Nanobody designs against toxin HigB-1

The target is the bacterial toxin HigB-1: MALEFKDKWLEQFYEDDKRHRLIPSSIENALFRKLEILDAAQAESDLRIPPGNRFEHLEGNLKGWCSIRVNKQYRLIFQWVDGVALNTYLDPHKY

The starting nanobody, numbered sequentially rather than by an antibody scheme, is: EVQLVESGGGVVQPGGSLRLSCVASRITFNKYPHAWYRQTPGNQRDWLATIYRRDLTDYADSVKGRFTVSRDNAKNTVYLQMNSLRPEDTALYYCRDFANDYWGQGTLVTVSS

Co-folded model of the target and the binder:
Amino acid sequence: MALEFKDKWLEQFYEDDKRHRLIPSSIENALFRKLEILDAAQAESDLRIPPGNRFEHLEGNLKGWCSIRVNKQYRLIFQWVDGVALNTYLDPHKY
Amino acid sequence: EVQLVESGGGVVQPGGSLRLSCVASRITFNKYPHAWYRQTPGNQRDWLATIYRRDLTDYADSVKGRFTVSRDNAKNTVYLQMNSLRPEDTALYYCRDFANDYWGQGTLVTVSS
């Protein structure tokens, strides 16, 4: 599997099309697109497209983690190891 | 084995329209996103549009409202409809399948009066 999840409910959203109270309905299409990018990507350069992903390696307490934006309030946080997004979770974050 | 073949390029006047086609392998077509890029000489490829599963789409600001990506699953084909073309849209246009790191040879679009 090219994409691994921290939370079972996020996996169920992506794989089984199951809604969850922590996923606002307004972000579901954007979230699915971003998860599909993480699942399909083969290199870090793939994570930079579209540019709105704002792909970055995080600093401080999250050093060793990466992020891409879902929208103004949410991002996906993950570890990128050998072409696989690991421990992926949805983070409410104001930009 | 996995091939991406672009077509539909040509010469068109400013304000005109073209539709590009990208024929993809049947095996990967519905499984991965497909994207359109363009390139001018001496520059890197610029991302334009992506079509995802469930026909979700995303566009670069420079083409939003003028270009539309779509697909026909029966033909394993992704399209780029380009309207209101401008001279700065002149480029070699490529499609890409995220399942493989392959690029087609591209199809040339020239917008000139």

All structures here are computer models of the two proteins together, and every binding outcome is a prediction drawn from them, not a measurement.

The first design makes the substitution A99R in the nanobody's CDR3, where Ala99 forms a backbone hydrogen bond to target Gln42. The predicted effect is neutral, so the starting sequence remains the parent. Arg99 keeps that bond, which needs no particular side chain, and adds one to the backbone of target Asp39 without apparent benefit.

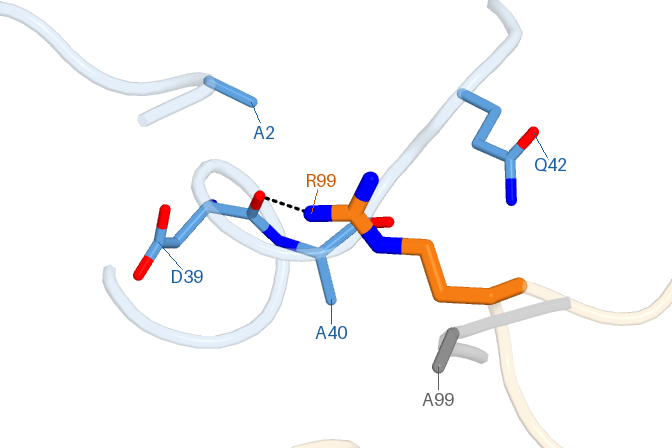
A99R near target Asp39, Ala40 and Gln42, with the old side chain in gray, the new one in orange and target residues in blue. Only one of the repeated predictions is pictured each time, with dashes for its possible hydrogen bonds; the text counts only contacts that most of the models share.

In CDR2, R54K replaces an arginine that forms a salt bridge with target Asp17 and rests against target Phe32. It is predicted to boost binding, and this design becomes the parent. Lys54 makes the same contacts, so they do not explain the gain, though its smaller charged tip may fit the site more easily.

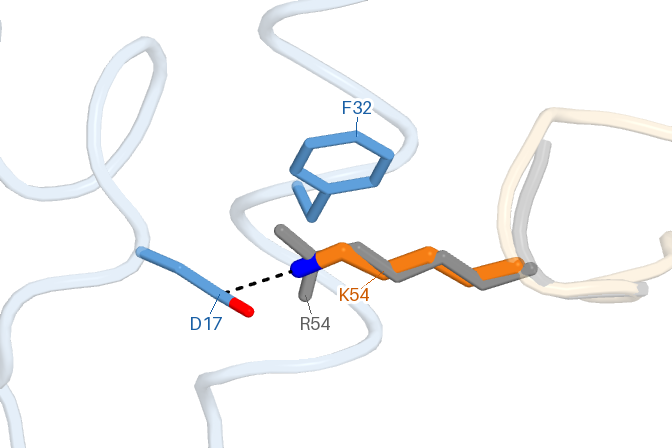
R54K with target Asp17 and Phe32.

A99R is then tested in the Lys54 parent, again at the residue whose backbone bonds to target Gln42. It is predicted to be neutral and is not kept. Arg99 retains the bond, packs against target Met1 and Ala40, and hydrogen-bonds to the backbone of Asp39 and Ala40. Framework Tyr37, however, loses target Ile49. The added contacts may only offset that loss and the cost of immobilizing a long side chain.

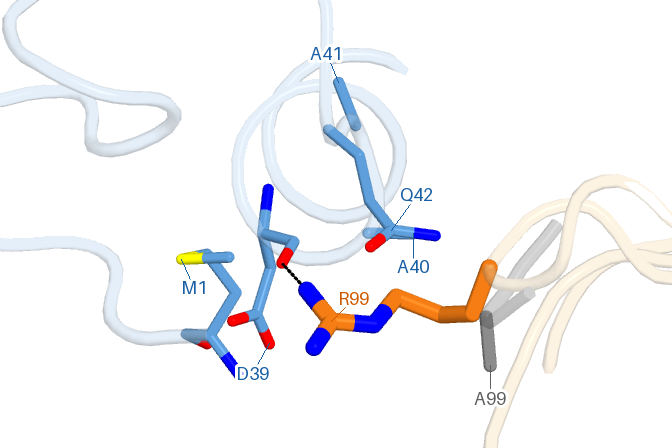
A99R with target Met1, Asp39, Ala40 and Gln42.

D58S changes a CDR2 aspartate that lies against target Arg33 and forms a salt bridge with it. The predicted effect is strongly negative, and the parent is retained. Ser58 only grazes target Pro50. A short, neutral side chain cannot balance the arginine's charge, which suggests that this ion pair is an important anchor.

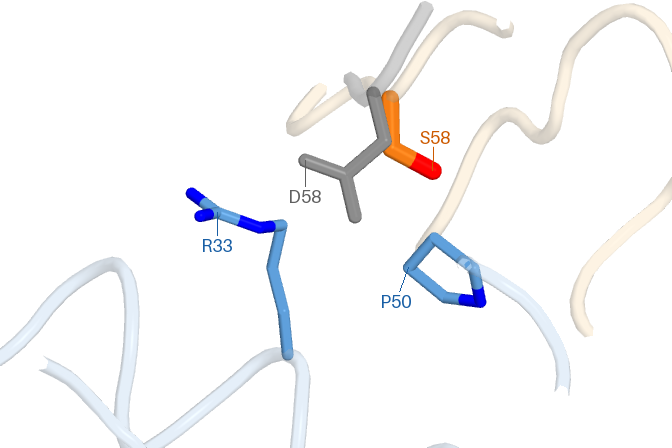
D58S with target Arg33 and Pro50.

Y52G removes the CDR2 side chain that lies across Arg33, Glu36 and Ile37 on a target helix. The design underperforms the parent in silico and is dropped. Gly52 has only a faint contact with Glu36. Nanobody Phe98 picks up target Ile37, but Arg53 loses its packing against target Phe32. Removing the ring probably leaves a gap that its neighbors cannot fully close.

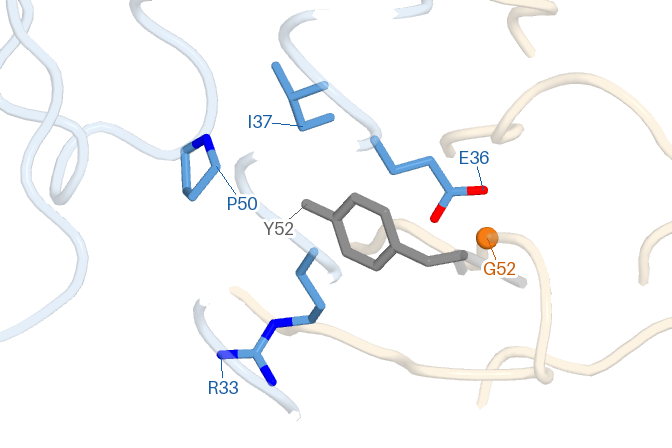
Y52G with target Arg33, Glu36 and Ile37.

Next, D101N takes the charge off a CDR3 residue that just brushes target Gln42. Predicted binding is essentially unchanged, as is the parent. Asn101 is equally peripheral, so the charge here seems to matter little to the target.

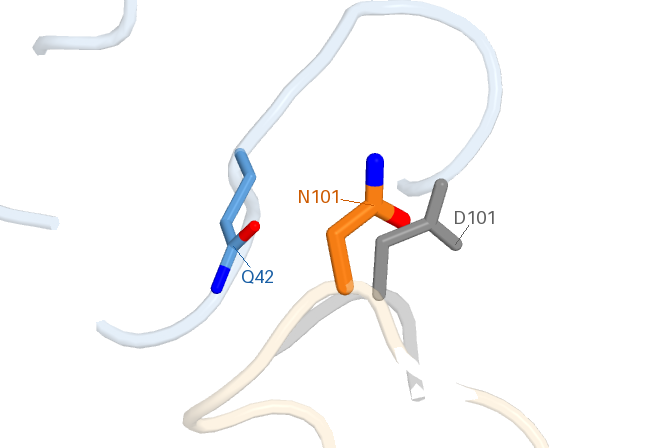
D101N with target Gln42.

R53L alters a well-connected CDR2 residue. Arg53 hydrogen-bonds to target Tyr14, packs against Phe32 and Glu36, and holds Glu36 through both a salt bridge and a backbone hydrogen bond. The substitution is predicted to diminish binding and is discarded. Leu53 keeps only the backbone bond and packing at Glu36. Nanobody Pro33, Tyr37 and Asp58 also lose packing against target Glu36, Ile49 and Arg33, respectively. Leucine lacks arginine's reach and charge, and the lost polar contacts may loosen the surrounding interface.

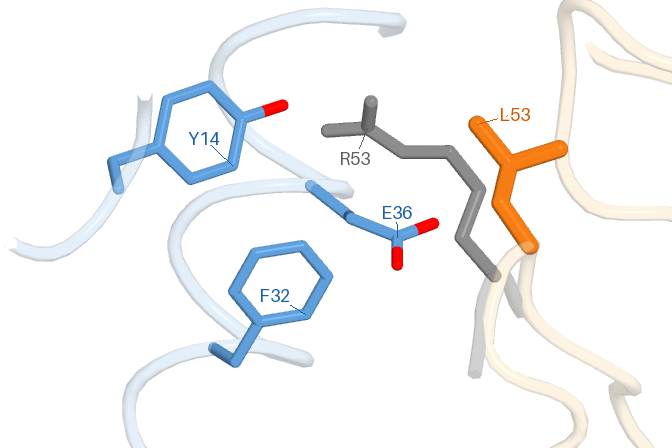
R53L with target Tyr14, Phe32 and Glu36.

Further along CDR2, L56T replaces a leucine nestled against target Asn29, Phe32 and Arg33. The predicted effect is negative, so Leu56 stays. Thr56 makes only slight contact with Arg33, and nanobody Pro33, Arg53 and Asp58 lose packing against target Glu36, Phe32 and Arg33, respectively. Threonine is probably too short and polar to cover the phenylalanine ring and the aliphatic stem of the arginine.

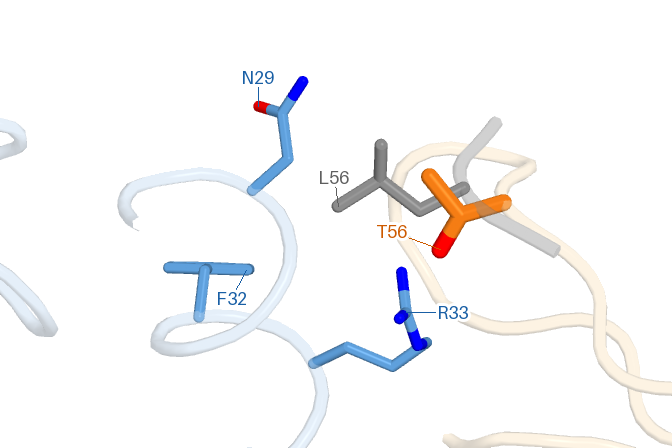
L56T with target Asn29, Phe32 and Arg33.

L56H puts an imidazole ring in place of the same leucine, beside target Asn29, Phe32 and Arg33. This is predicted to be strongly deleterious and is not carried forward. His56 reaches Asn29 and Arg33 but misses Phe32. Nanobody Tyr32 gains target Ala40, while the same neighboring contacts disappear as with threonine. Both replacements are more polar than leucine and both lose target Phe32, pointing to a need for hydrophobic packing here.

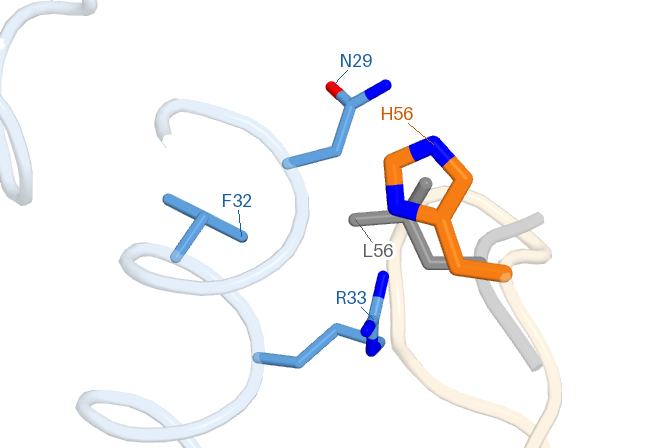
L56H with target Asn29, Phe32 and Arg33.

Y52W enlarges the aromatic side chain that covers target Arg33, Glu36 and Ile37. In silico it underperforms by a wide margin, and the parent stands. Trp52 touches the same residues, and nanobody Asp58 gains target Pro50. However, nanobody Pro33, Tyr37 and Leu56 lose target Glu36, Ile49 and Phe32, respectively. The bulky indole probably keeps its own contacts by pushing its neighbors out of place.

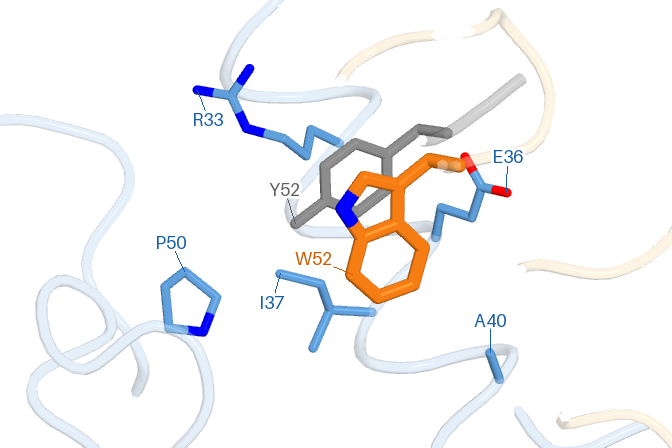
Y52W with target Arg33, Glu36, Ile37 and Pro50.

In CDR3, N100Y replaces an asparagine that only skims target Gln42. The substitution is predicted to be neutral and is left out. Tyr100 gets no more purchase on Gln42, suggesting that a larger side chain finds little to pack against at this edge.

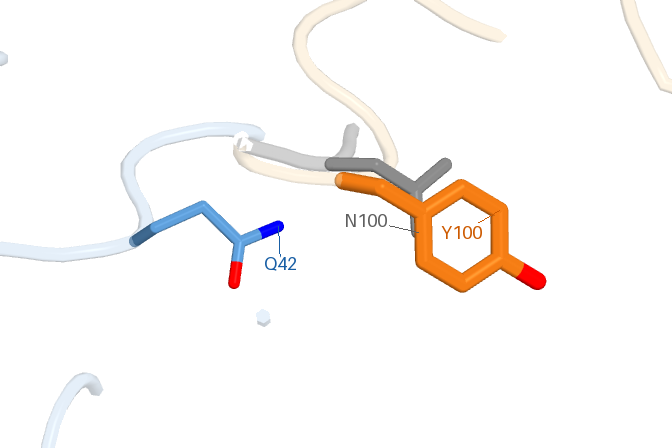
N100Y with target Gln42.

Y32F removes the hydroxyl from a CDR1 tyrosine in marginal contact with target Glu36. The design performs about like the parent in silico and does not replace it. The new phenylalanine lightly touches target Glu36 and Ala40, and the hydroxyl appears dispensable.

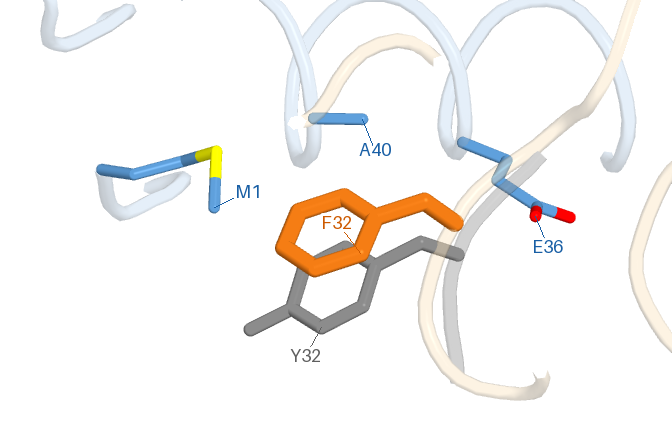
Y32F with target Glu36 and Ala40.

Y52M exchanges the ring over target Arg33, Glu36 and Ile37 for a flexible hydrophobic chain. The predicted effect is sharply negative, and Tyr52 is kept. The complex cannot be modeled with confidence, so no new contacts can be assigned. Hydrophobicity alone seems insufficient, perhaps because methionine lacks a rigid, flat face.

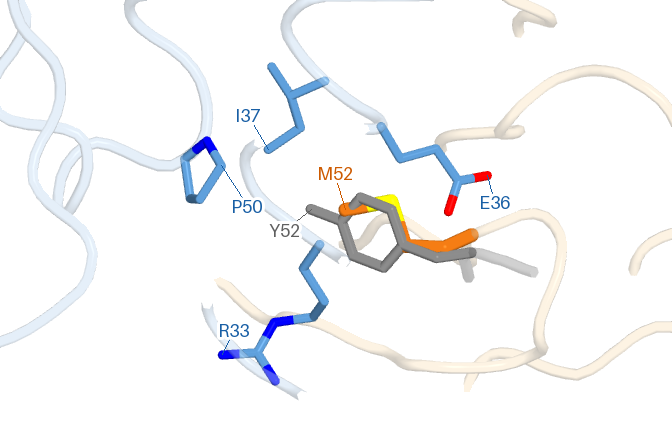
Y52M with target Arg33, Glu36 and Ile37.

Y32R places a positive charge in CDR1, where Tyr32 sits at the fringe of target Glu36. It is predicted to be beneficial, and the new parent carries Arg32 along with Lys54. Arg32 only grazes target Glu36, Ala40 and Gln42, with no salt bridge. The larger change is in CDR3: Phe98 gains packing against target Ile37, Ala41 and Asp46, while Ala99 loses its backbone bond to Gln42. The benefit may come from this shift or from longer-range attraction to the acidic Glu36, which neither tyrosine nor phenylalanine offers.

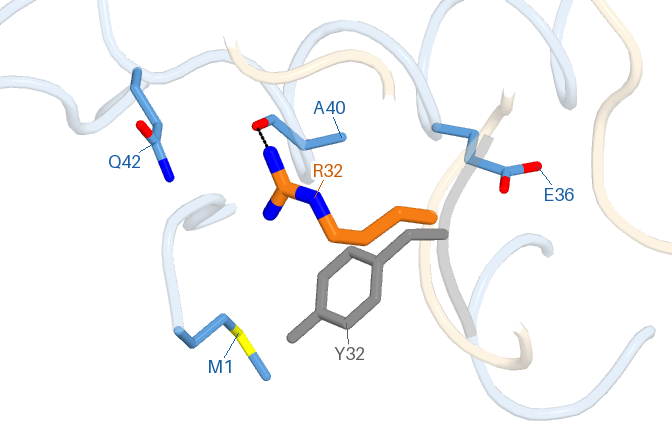
Y32R with target Glu36, Ala40 and Gln42.

F98I substitutes a smaller, branched side chain for the CDR3 phenylalanine, which now contacts target Ile37, Ala40, Ala41 and Asp46. The design outperforms the parent in silico and takes its place. Ile98 packs only against Ala40. Next to it, Ala99 trades its packing on target Gln42 for packing on Ala40 and recovers the backbone bond to Gln42, while Asp58 in CDR2 gains target Pro50. Isoleucine may let the loop settle more comfortably, outweighing the contacts lost with the ring.

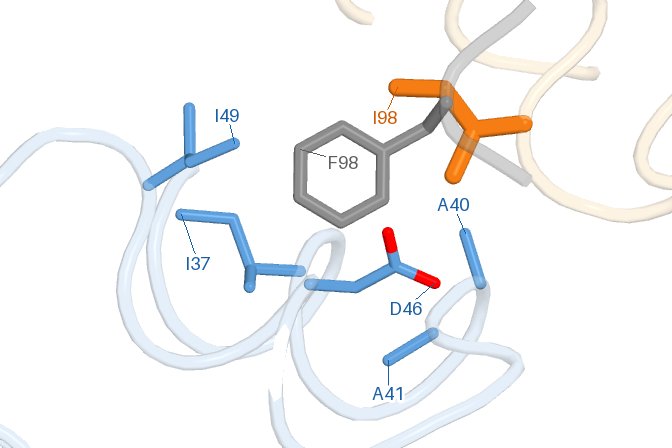
F98I with target Ile37, Ala40, Ala41 and Asp46.

Y52D introduces a negative charge where the tyrosine spans target Arg33, Glu36 and Ile37. It is predicted to diminish binding severely and is rejected. No reliable binding geometry emerges. Although aspartate could in principle pair with Arg33, it would sit near the like-charged Glu36 and offer little cover to Ile37, which may explain the result.

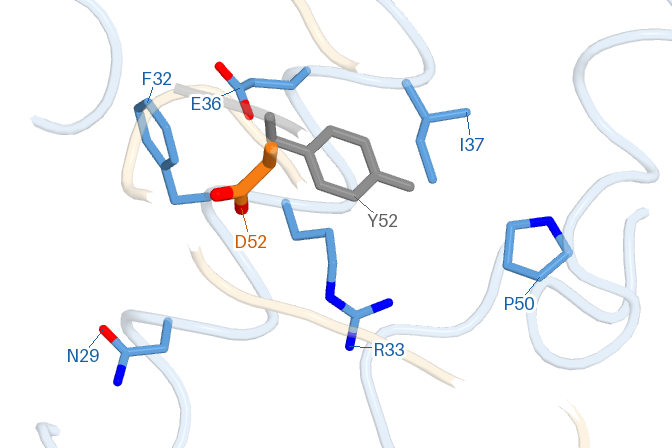
Y52D with target Arg33, Glu36 and Ile37.

D58I makes a hydrophobic residue of the aspartate that pairs with target Arg33 and now also rests on Pro50. The predicted effect is strongly negative, leaving the parent as it is. The model gives no dependable placement of the nanobody. Serine and isoleucine differ in size and polarity but both lack the carboxylate, so the lost salt bridge is the likeliest common cause.

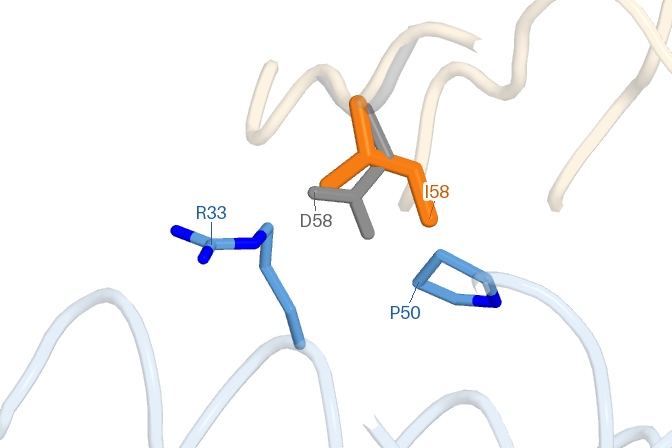
D58I, laid onto the parent's pose, with target Arg33 and Pro50.

Y52H swaps in a smaller aromatic ring against target Arg33, Glu36 and Ile37. It is predicted to be neutral, and the parent keeps tyrosine. His52 preserves the packing and adds a hydrogen bond to Glu36. Set beside glycine, methionine, aspartate and tryptophan, this suggests that the site needs a flat ring no bulkier than tyrosine's.

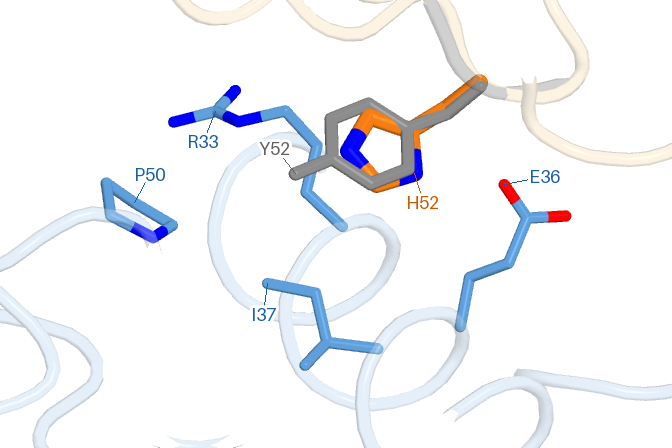
Y52H with target Arg33, Glu36 and Ile37.

R53Y puts an aromatic residue in place of the arginine that engages target Tyr14, Phe32 and Glu36. The substitution is predicted to be deleterious and is not adopted. Tyr53 keeps the packing on Phe32 and the backbone bond to Glu36. Like leucine, it loses the Glu36 salt bridge and the Tyr14 hydrogen bond, so packing apparently cannot stand in for these polar interactions.

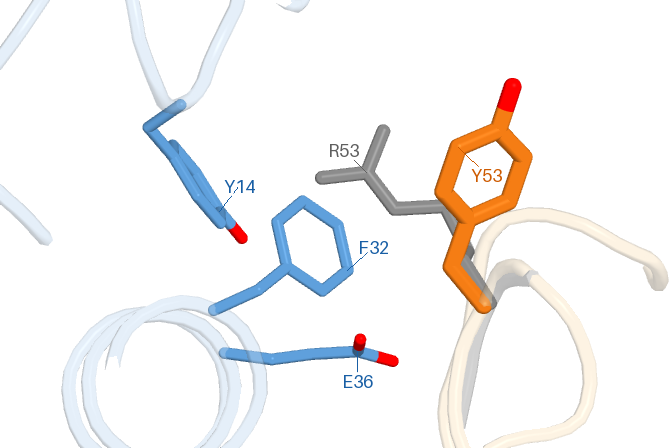
R53Y with target Tyr14, Phe32 and Glu36.

The best design overall combines Y32R, R54K and F98I. It far outperforms the starting nanobody in silico, and its interface is modeled with confidence. Its sequence is: EVQLVESGGGVVQPGGSLRLSCVASRITFNKRPHAWYRQTPGNQRDWLATIYRKDLTDYADSVKGRFTVSRDNAKNTVYLQMNSLRPEDTALYYCRDIANDYWGQGTLVTVSS

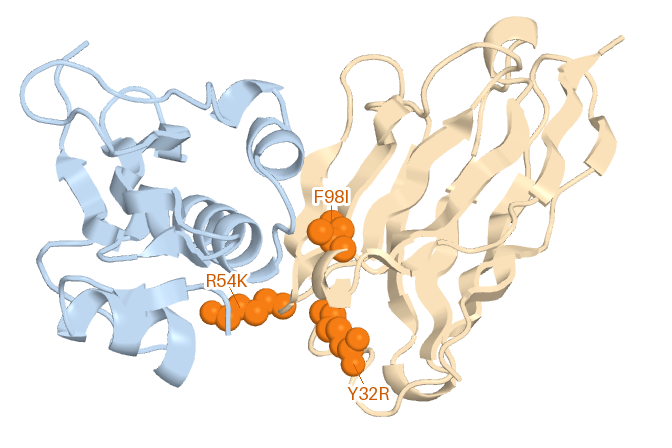
The final complex, with the target in pale blue, the nanobody in pale orange and the side chains that differ from the start as orange spheres.

The predictions favor a binder whose CDR2 closely matches the target helix running from Asn29 to Ala40. Position 52 suits a single aromatic ring, tyrosine or histidine, over target Arg33, Glu36 and Ile37, and position 56 suits hydrophobic leucine against target Phe32. Complementary charges surround this packing: nanobody Arg53 pairs with target Glu36 and bonds to Tyr14, Asp58 pairs with target Arg33, and lysine is preferred to arginine at 54, opposite target Asp17.

Outside CDR2, the models favor arginine at 32 and isoleucine over phenylalanine at 98, with room for the backbone of residue 99 to bond to target Gln42. Nanobody Pro33 on target Ala40, Trp47 on target Ile49, Pro50 and Pro51, and the Arg96 salt bridge to target Asp46 complete the interface, although these positions are not varied. The substitutions tried at 99, 100 and 101 make little predicted difference. The changes to avoid, by these predictions, are removing the charge at 53 or 58, putting a polar residue at 56, and losing or enlarging the ring at 52.